Varying an antibody Fv against a helix-turn-helix protein

The target is a helix-turn-helix domain-containing protein from Sphingomonadales: MPSPNRTEHLRGQDRRPTVEPITMRVPDACRYLGIGRSTLYVLIAKGEVEIIKLGSSTLVLTASLRRLVDGRREPRGGLVEGDD

The starting Fv, numbered sequentially along each chain, is: VH: QVQLVQSGAEVKKPGASVKVSCKASGYTFTDYFIHWVRQAPGQGLEWMGTIYPKEGVTNYAQKFQGRVSMTRDTSTSTVYMELSSLRYEDTAVYYCARQKLYSLSPGLYTYTNTFDYWGQGTLVTVSS VL: QSVLTQPASVSGSPGQSITISCTGTSSDVGDFSRVSWYQQHPGKAPKLMIYEVSKRPSGVSSRFSGSKSGNTASLTISGLQAEDEADYYCFSSGKYHPFVFGGGTKLTVL

Folding the sequences together gives this model.
């Protein structure tokens, strides 16, 4: 529960850098993209999501998730105006 | 030497189910998606779905959702495809195929949209 | 039917070159950066001929080449031989279609 003094700090600048993990496990990748496990494995199969095999563990490369999102941003105006 | 060996031909009546097996050898079975592709007589290739044997995760073409089930047995390196409520138009040769795995660098892998090894095919005939 | 369109048939004479096209849309399929091509003789399983647009697996003749332009991928066979007579399929994926074969093209060598 944050303190009532939520504005405690301003001028101090960012207190610490946020470090995004280089890799993440499958459940975290699903949360990161907001998709189900089956969909993530299809993306892996299509080569759009890259993995690291470390022993028996499968880790998802975070950069590939970011590239996927950036590459799928397309204008909505491909349809006639007025579509819901 | 990579090999995918499928079970033998089947003759089924409409409404029945068929279960085709695909036994893999010569590679690390759990590392590769296995896909099922069918071909009706005189027709083209039709993708049915895939399974990732390590996790048992499946994805099916919408046309087959609700009628197809893909499973695996890691102890025997075998995948299975079961198609239920068979119709005459399900008469086809059914293939399993391994998806190519590509190492980008040590420990980093991606899959290509490519089937590098195929089973010999299993003819399923649906007739009265 | 398939969202990847191929001509139903093409033909050529021995020694000639032919091209088989595979056309999709950029909104679903048609990037083709990872298109692959399969050859199938009657009664046989498909065989991988080209992957990732233009790469040949070991053992595939350099007479087979692949390219893409816009929303069309192409398989070109030079120096046609009788054994090239087969069905040919393109294969790709799209945003909303995870794995799709083209309808197939029958190549006849006259």
């Amino acid at each position: 529960m944050p303190s009532p003094n939520r504005t405690e700090h301003l001028r101090g600048q960012d207190r610490r850098p946020t470090v995004e993990p280089i890799t993440m496990r499958v459940p975290d990748a699903c949360r990161y993209l907001g998709i189900g496990r089956s969909t993530l494995y299809v993306l892996i199969a299509k080569g759009e999501v890259e993995i690291i095999k470390l022993g028996s563990s499968t880790l998802v490369l975070t950069a590939s998730l970011r590239r996927l999102v950036d590459g799928r941003r397309e204008p909505r105006g491909g349809l006639v105006e007025g579509d819901d | 030497q990579v090999q995918l060996v499928q079970s033998g031909a089947e003759v089924k009546k409409p409404g029945a189910s068929v279960k085709v097996s695909c036994k893999a050898s010569g590679y690390t079975f759990t590392d590769y998606f296995i896909h099922w592709v069918r071909q009706a007589p005189g027709q083209g290739l039709e993708w049915m779905g895939t399974i990732y044997p390590k996790e048992g995760v499946t994805n099916y073409a919408q046309k087959f959702q609700g009628r197809v089930s893909m499973t695996r047995d890691t102890s025997t390196s075998t995948v299975y495809m079961e198609l239920s409520s068979l119709r005459y138009e399900d008469t086809a040769v059914y293939y399993c195929a391994r998806q190519k795995l590509y190492s980008l660098s040590p420990g980093l892998y991606t899959y290509t949209n490519t089937f590098d090894y195929w089973g010999q095919g299993t003819l399923v005939t649906v007739s009265s | 039917q398939s969202v990847l369109t191929q001509p139903a048939s093409v033909s050529g004479s021995p020694g000639q070159s032919i091209t088989i096209s595979c056309t999709g849309t950029s909104s679903d399929v048609g990037d083709f950066s990872r298109v692959s091509w399969y050859q199938q003789h009657p009664g046989k399983a498909p065989k991988l001929m080209i992957y990732e647009v233009s790469k040949r697996p070991s053992g595939v003749s350099s007479r087979f080449s692949g390219s893409k332009s816009g929303n069309t991928a192409s398989l070109t066979i030079s120096g046609l031989q009788a054994e090239d007579e087969a069905d040919y399929y393109c294969f790709s994926s799209g945003k909303y279609h995870p794995f799709v074969f083209g309808g197939g093209t029958k190549l006849t060598v006259l």

All structures and changes in binding here are predictions, not measurements.

The first variant, heavy K54E, is a predicted improvement. Heavy Lys54 hydrogen-bonds to target Ser56 and Thr58, but sits near the like charge of target Lys53. Glutamate turns that repulsion into a salt bridge, which probably outweighs the contacts lost as the pose shifts. This becomes the working design.

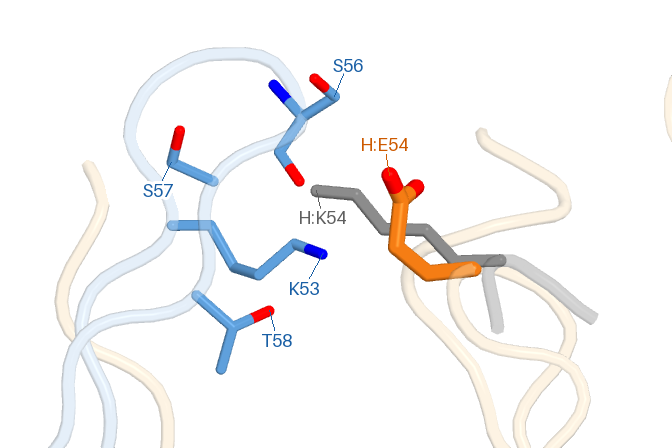
Heavy K54E near target Lys53, Ser56 and Thr58, with the old side chain gray, the new one orange and the target blue. Here and below, any dashes link polar atoms that lie close in one sampled model; the discussion ignores those that don't recur across predictions.

The variant carrying heavy F33W + heavy V57T + light P98S underperforms the working design in predicted binding. It cannot be placed reliably on the target, so its contacts offer no explanation. Heavy Phe33 had rested against target Tyr41, Ile44 and Ala45, where tryptophan may be too bulky.

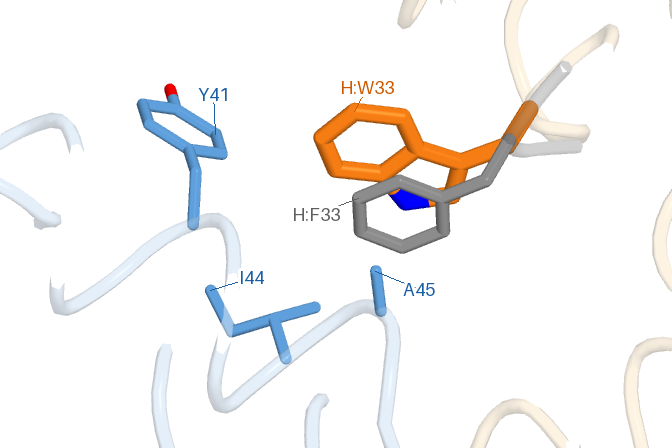
Heavy F33W with target Tyr41, Ile44 and Ala45.

With heavy N113M + heavy F115L + light G30R, computed association is strongly favored, and all three are kept. Heavy Asn113 only grazed the target, whereas the longer, nonpolar methionine lies against target Lys46. The other two make no lasting contact, but the pose shifts and heavy Glu55 gains a hydrogen bond to target Tyr41, so the credit cannot be assigned.

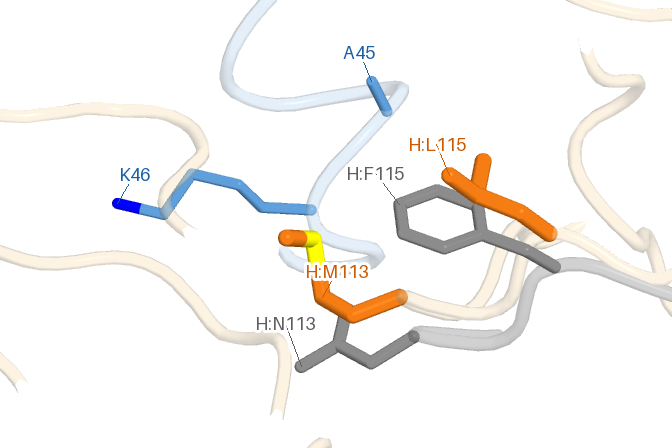
Heavy N113M + heavy F115L with target Ala45 and Lys46.

Heavy T30P + heavy E55R + heavy Q99I is expected to give a far inferior binder. Heavy Glu55 hydrogen-bonded to target Tyr41 and Thr58, while arginine brings a probably repulsive charge near target Arg37. Heavy Ile99 cannot keep glutamine's hydrogen bond to the backbone of target Ala45, and heavy Pro30 loses a faint contact with target Lys53.

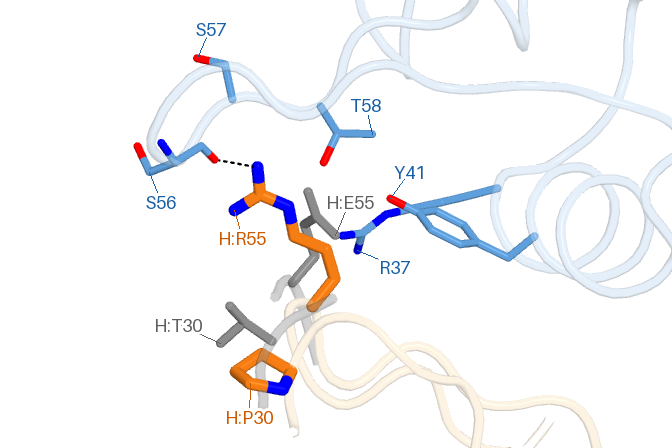
Heavy E55R + heavy T30P with target Arg37, Tyr41 and Ser56.

Heavy D31L + heavy Y52R + heavy L108I + heavy T110S is a predicted setback. Target Lys53 loses both its salt bridge with heavy Asp31 and its hydrogen bond with heavy Tyr52, plausibly leaving its charge less well satisfied. The other two replacements preserve their contacts.

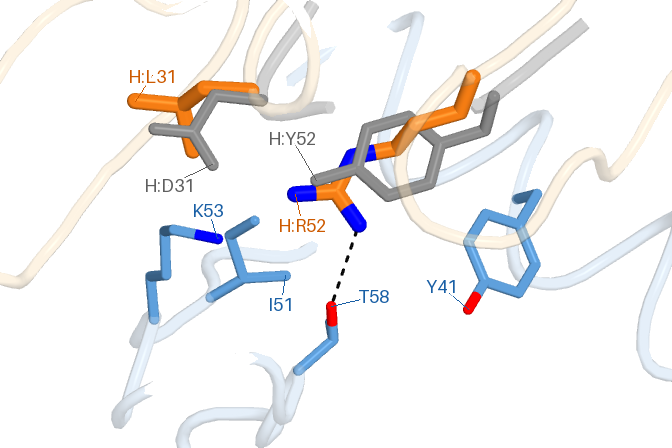
Heavy Y52R + heavy D31L with target Tyr41, Lys53 and Thr58.

Carrying heavy T110I alone, the binder is modelled to underperform the working design. Isoleucine presses against target Gly47 and Glu50, which threonine hardly reached. However, backbone hydrogen bonding between heavy Gly107 and target Lys53 disappears, and heavy Asn59 lets go of target Ser38, perhaps costing more than the packing gains.

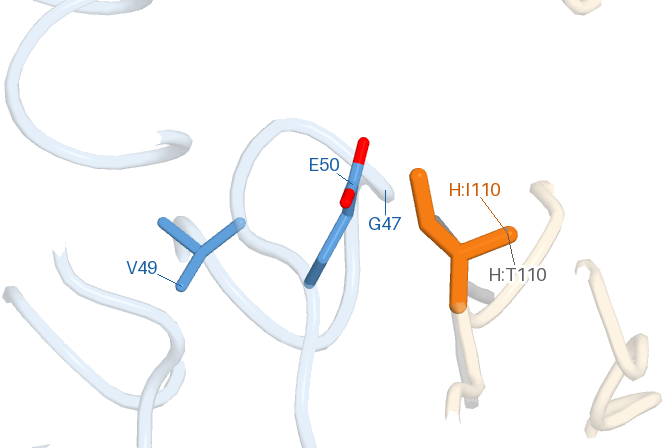
Heavy T110I with target Gly47, Val49 and Glu50.

For heavy T30Y + heavy V57A + heavy L108H, predicted association is favored, giving a new working design. Heavy Leu108 lay against target Ile52 and Leu61. Histidine keeps the first contact and adds a hydrogen bond to target Glu50, which may suit this partly polar surface. Heavy Tyr30 also reaches target Ser56, while heavy Ala57 loses target Arg37 and heavy Glu54 trades its salt bridge for a hydrogen bond to target Thr58.

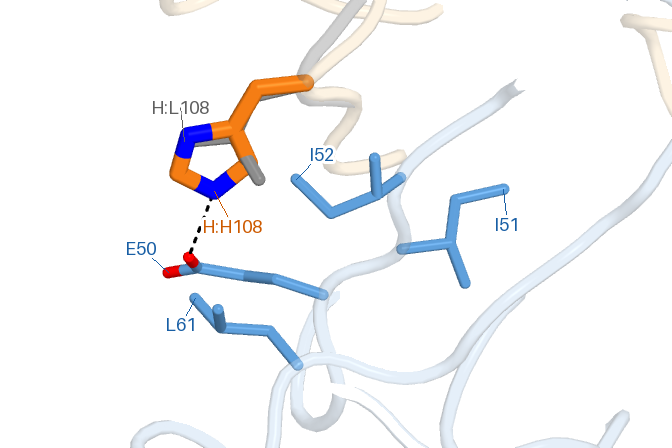
Heavy L108H with target Glu50, Ile52 and Leu61.

Heavy H108Y + heavy Y109R + heavy Y111F + light V29A makes the binder inferior in the prediction. Heavy Tyr108 lacks the hydrogen bond to target Glu50, and heavy Phe111 loses tyrosine's contacts with target Ile51 and Gly47. Either loss could matter. Heavy Arg109 retains its predecessor's contacts, and light Ala29 stays off the interface.

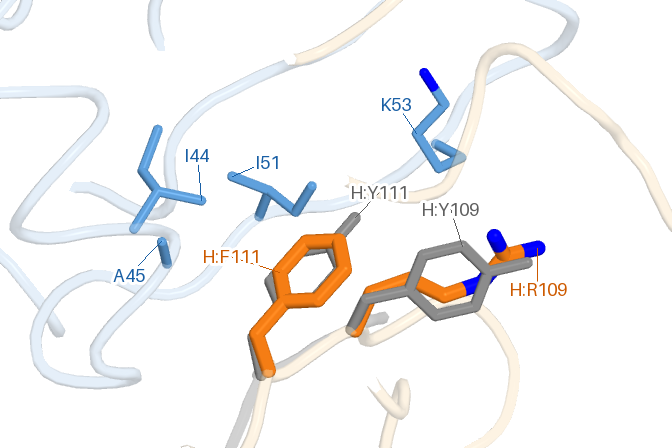
Heavy Y111F + heavy Y109R with target Ile44, Ala45, Ile51 and Lys53.

Heavy Y30T + heavy E55D + heavy A57V + heavy T110I is a computed improvement and is carried forward. The shorter heavy Asp55 keeps glutamate's salt bridge to target Arg37 and hydrogen bond to target Tyr41. The restored heavy Val57 regains target Arg37, and the backbone of heavy Thr30 bonds to target Lys53. Heavy Ile110 again meets target Gly47 and Glu50, so a replacement that hurts alone can belong to a favorable combination.

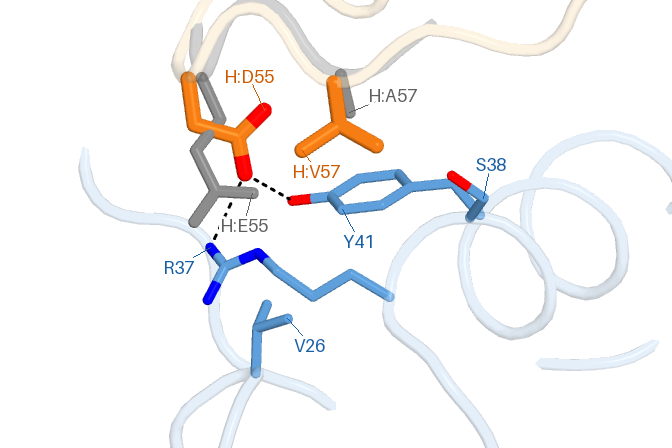
Heavy E55D + heavy A57V with target Arg37, Ser38 and Tyr41.

The variant with heavy H108G + heavy Y109P + light R30G falls far short of the working design in predicted binding. Heavy Gly108 has no side chain to offer target Glu50. Heavy Pro109 loses the backbone hydrogen bond to target Ile51, possibly because proline lacks an amide hydrogen. A salt bridge that light Arg30 has by now formed with target Asp84 also goes.

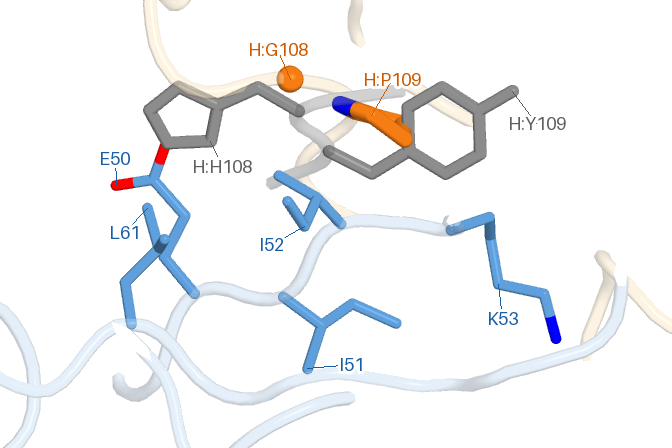
Heavy Y109P + heavy H108G with target Glu50, Ile51, Ile52 and Lys53.

With heavy H108L alone, modelled association is strongly disfavored. Leucine cannot hydrogen-bond to target Glu50 and only brushes target Ile52, while neighboring heavy Gly107 loses its backbone bond to target Lys53. This single replacement suggests that histidine helps hold the loop against the target's strand.

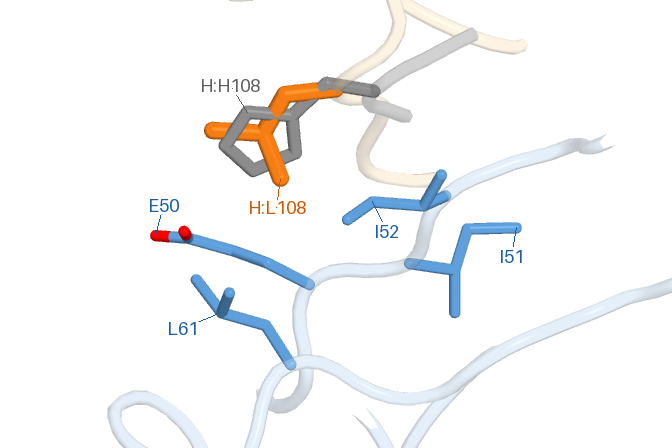
Heavy H108L with target Glu50, Ile51, Ile52 and Leu61.

Heavy F33M + heavy Y52W + heavy V57M is expected to yield an inferior binder. Heavy Met33 keeps target Ala45 but loses the ring's contacts with target Tyr41 and Ile44. Heavy Trp52 finds new nonpolar partners but drops the hydrogen bond to target Lys53. Heavy Met57 reaches target Ser38, where heavy Thr58 loses a bond, so added bulk seems poor compensation.

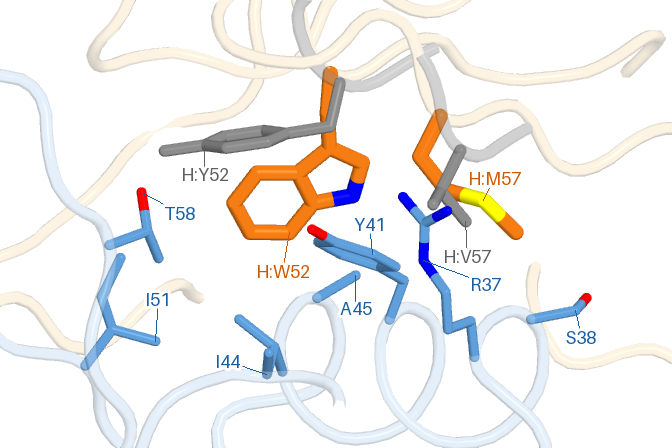
Heavy Y52W + heavy V57M with target Arg37, Ser38, Tyr41 and Ile44.

Heavy D55W is a large predicted setback. Tryptophan leans on target Arg37 but replaces neither aspartate's salt bridge to it nor the hydrogen bond to target Tyr41. Heavy Glu54 regains its bridge to target Lys53, apparently too little to offset the missing acid.

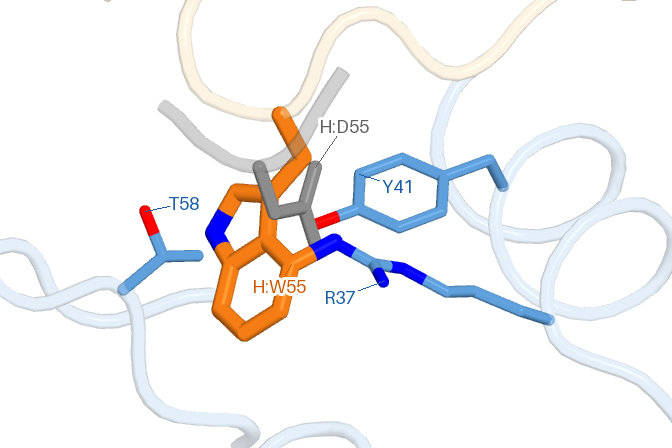
Heavy D55W with target Arg37, Tyr41 and Thr58.

The binder carrying heavy H108S + heavy Y109L + heavy I110T is computed to underperform. Heavy Leu109 preserves tyrosine's contacts with target Ile51 and Lys53. The likelier costs lie on either side: heavy Ser108, though polar, makes no hydrogen bond to target Glu50, and heavy Thr110 only skims target Gly47 and Glu50.

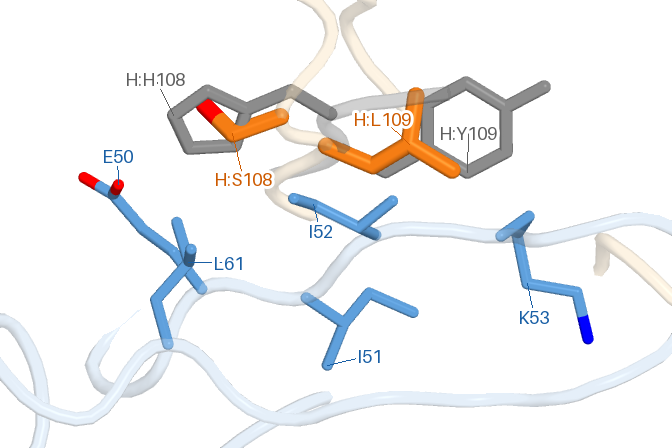
Heavy Y109L + heavy H108S with target Glu50, Ile51, Ile52 and Lys53.

For heavy Y52V + heavy Y109R + heavy I110D, predicted association is strongly disfavored. Heavy Arg109 gains a salt bridge to target Glu50, but the pose shifts and backbone pairing with target Ile51 and Lys53 breaks. Heavy Asp110 leaves the surface, perhaps repelled by target Glu50, and heavy Val52 cannot make tyrosine's hydrogen bond to target Lys53.

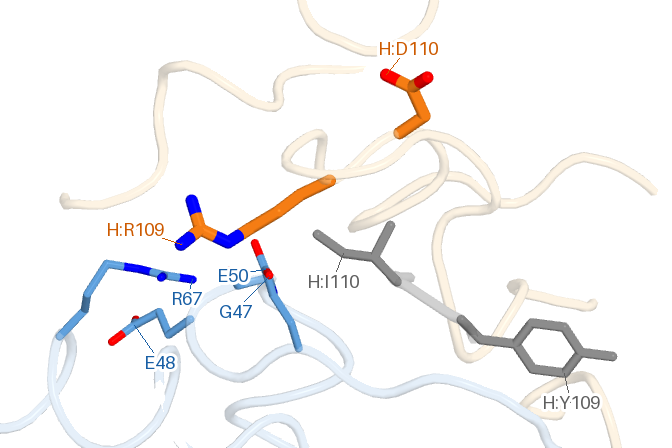
Heavy Y109R + heavy I110D with target Gly47, Glu50 and Arg67, the old binder laid onto the new pose.

Heavy F33Y + heavy D55L + heavy Y111L is modelled to make the binder far inferior. Heavy Leu55 forfeits the salt bridge to target Arg37, and heavy Leu111 touches only target Ala45, where tyrosine also covered target Ile44 and Ile51. Heavy Tyr33 adds a hydrogen bond to the backbone of target Tyr41 but likewise loses target Ile44.

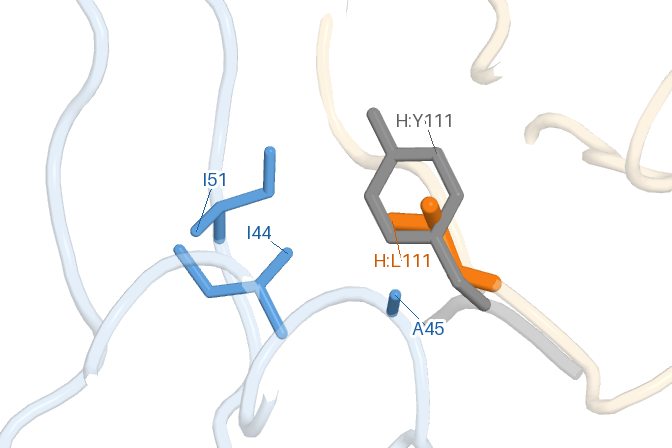
Heavy Y111L with target Ile44, Ala45 and Ile51.

Heavy D55F + heavy Y111Q + light R30Q is a large computed setback. Neutral heavy Phe55 and light Gln30 give up the salt bridges to target Arg37 and Asp84, respectively. Heavy Gln111 still meets target Ile44 and Ala45 but loses target Ile51 and Gly47. All three may contribute.

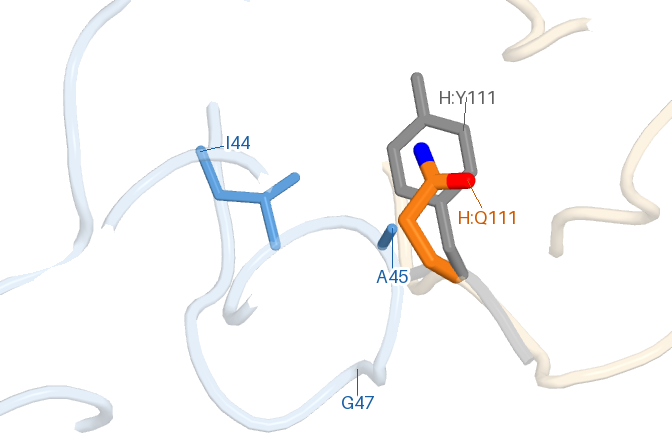
Heavy Y111Q with target Ile44, Ala45 and Gly47, the old binder laid onto the new pose.

The best design is the ninth variant, predicted to bind far better than the start. Altogether it carries heavy K54E + heavy E55D + heavy L108H + heavy T110I + heavy N113M + heavy F115L + light G30R: VH: QVQLVQSGAEVKKPGASVKVSCKASGYTFTDYFIHWVRQAPGQGLEWMGTIYPEDGVTNYAQKFQGRVSMTRDTSTSTVYMELSSLRYEDTAVYYCARQKLYSLSPGHYIYTMTLDYWGQGTLVTVSS VL: QSVLTQPASVSGSPGQSITISCTGTSSDVRDFSRVSWYQQHPGKAPKLMIYEVSKRPSGVSSRFSGSKSGNTASLTISGLQAEDEADYYCFSSGKYHPFVFGGGTKLTVL

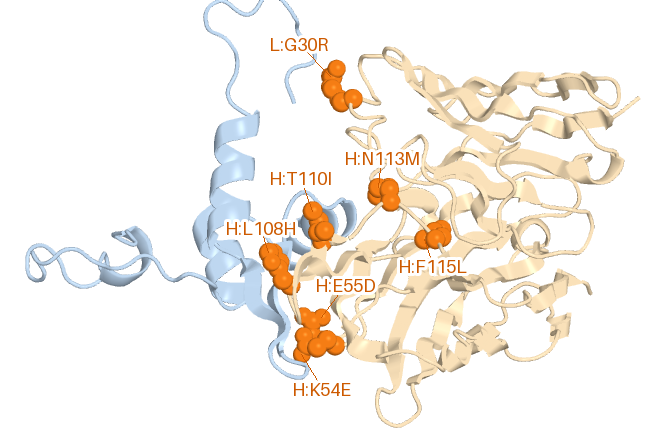
The final complex, with the target pale blue, the binder pale orange and side chains that differ from the start as orange spheres.

The predictions favor acids at heavy positions 31, 54 and 55, near target Lys53 and Arg37. Along the target's strand, they favor heavy His108 bonding to target Glu50, with the backbones of heavy Gly107 and Tyr109 paired to target Lys53 and Ile51. Single replacements support the choices at heavy 54, 55 and 108.

Combined replacements suggest, less firmly, keeping the rings of heavy Phe33, Tyr52 and Tyr111 over the patch formed by target Tyr41, Ile44 and Ala45, along with heavy Met113 against target Lys46 and light Arg30 near target Asp84. The predictions discourage positive charge at heavy 54 or 55, hydrophobic substitutes for heavy Asp55, and replacements that gain a side-chain contact while breaking the backbone pairing.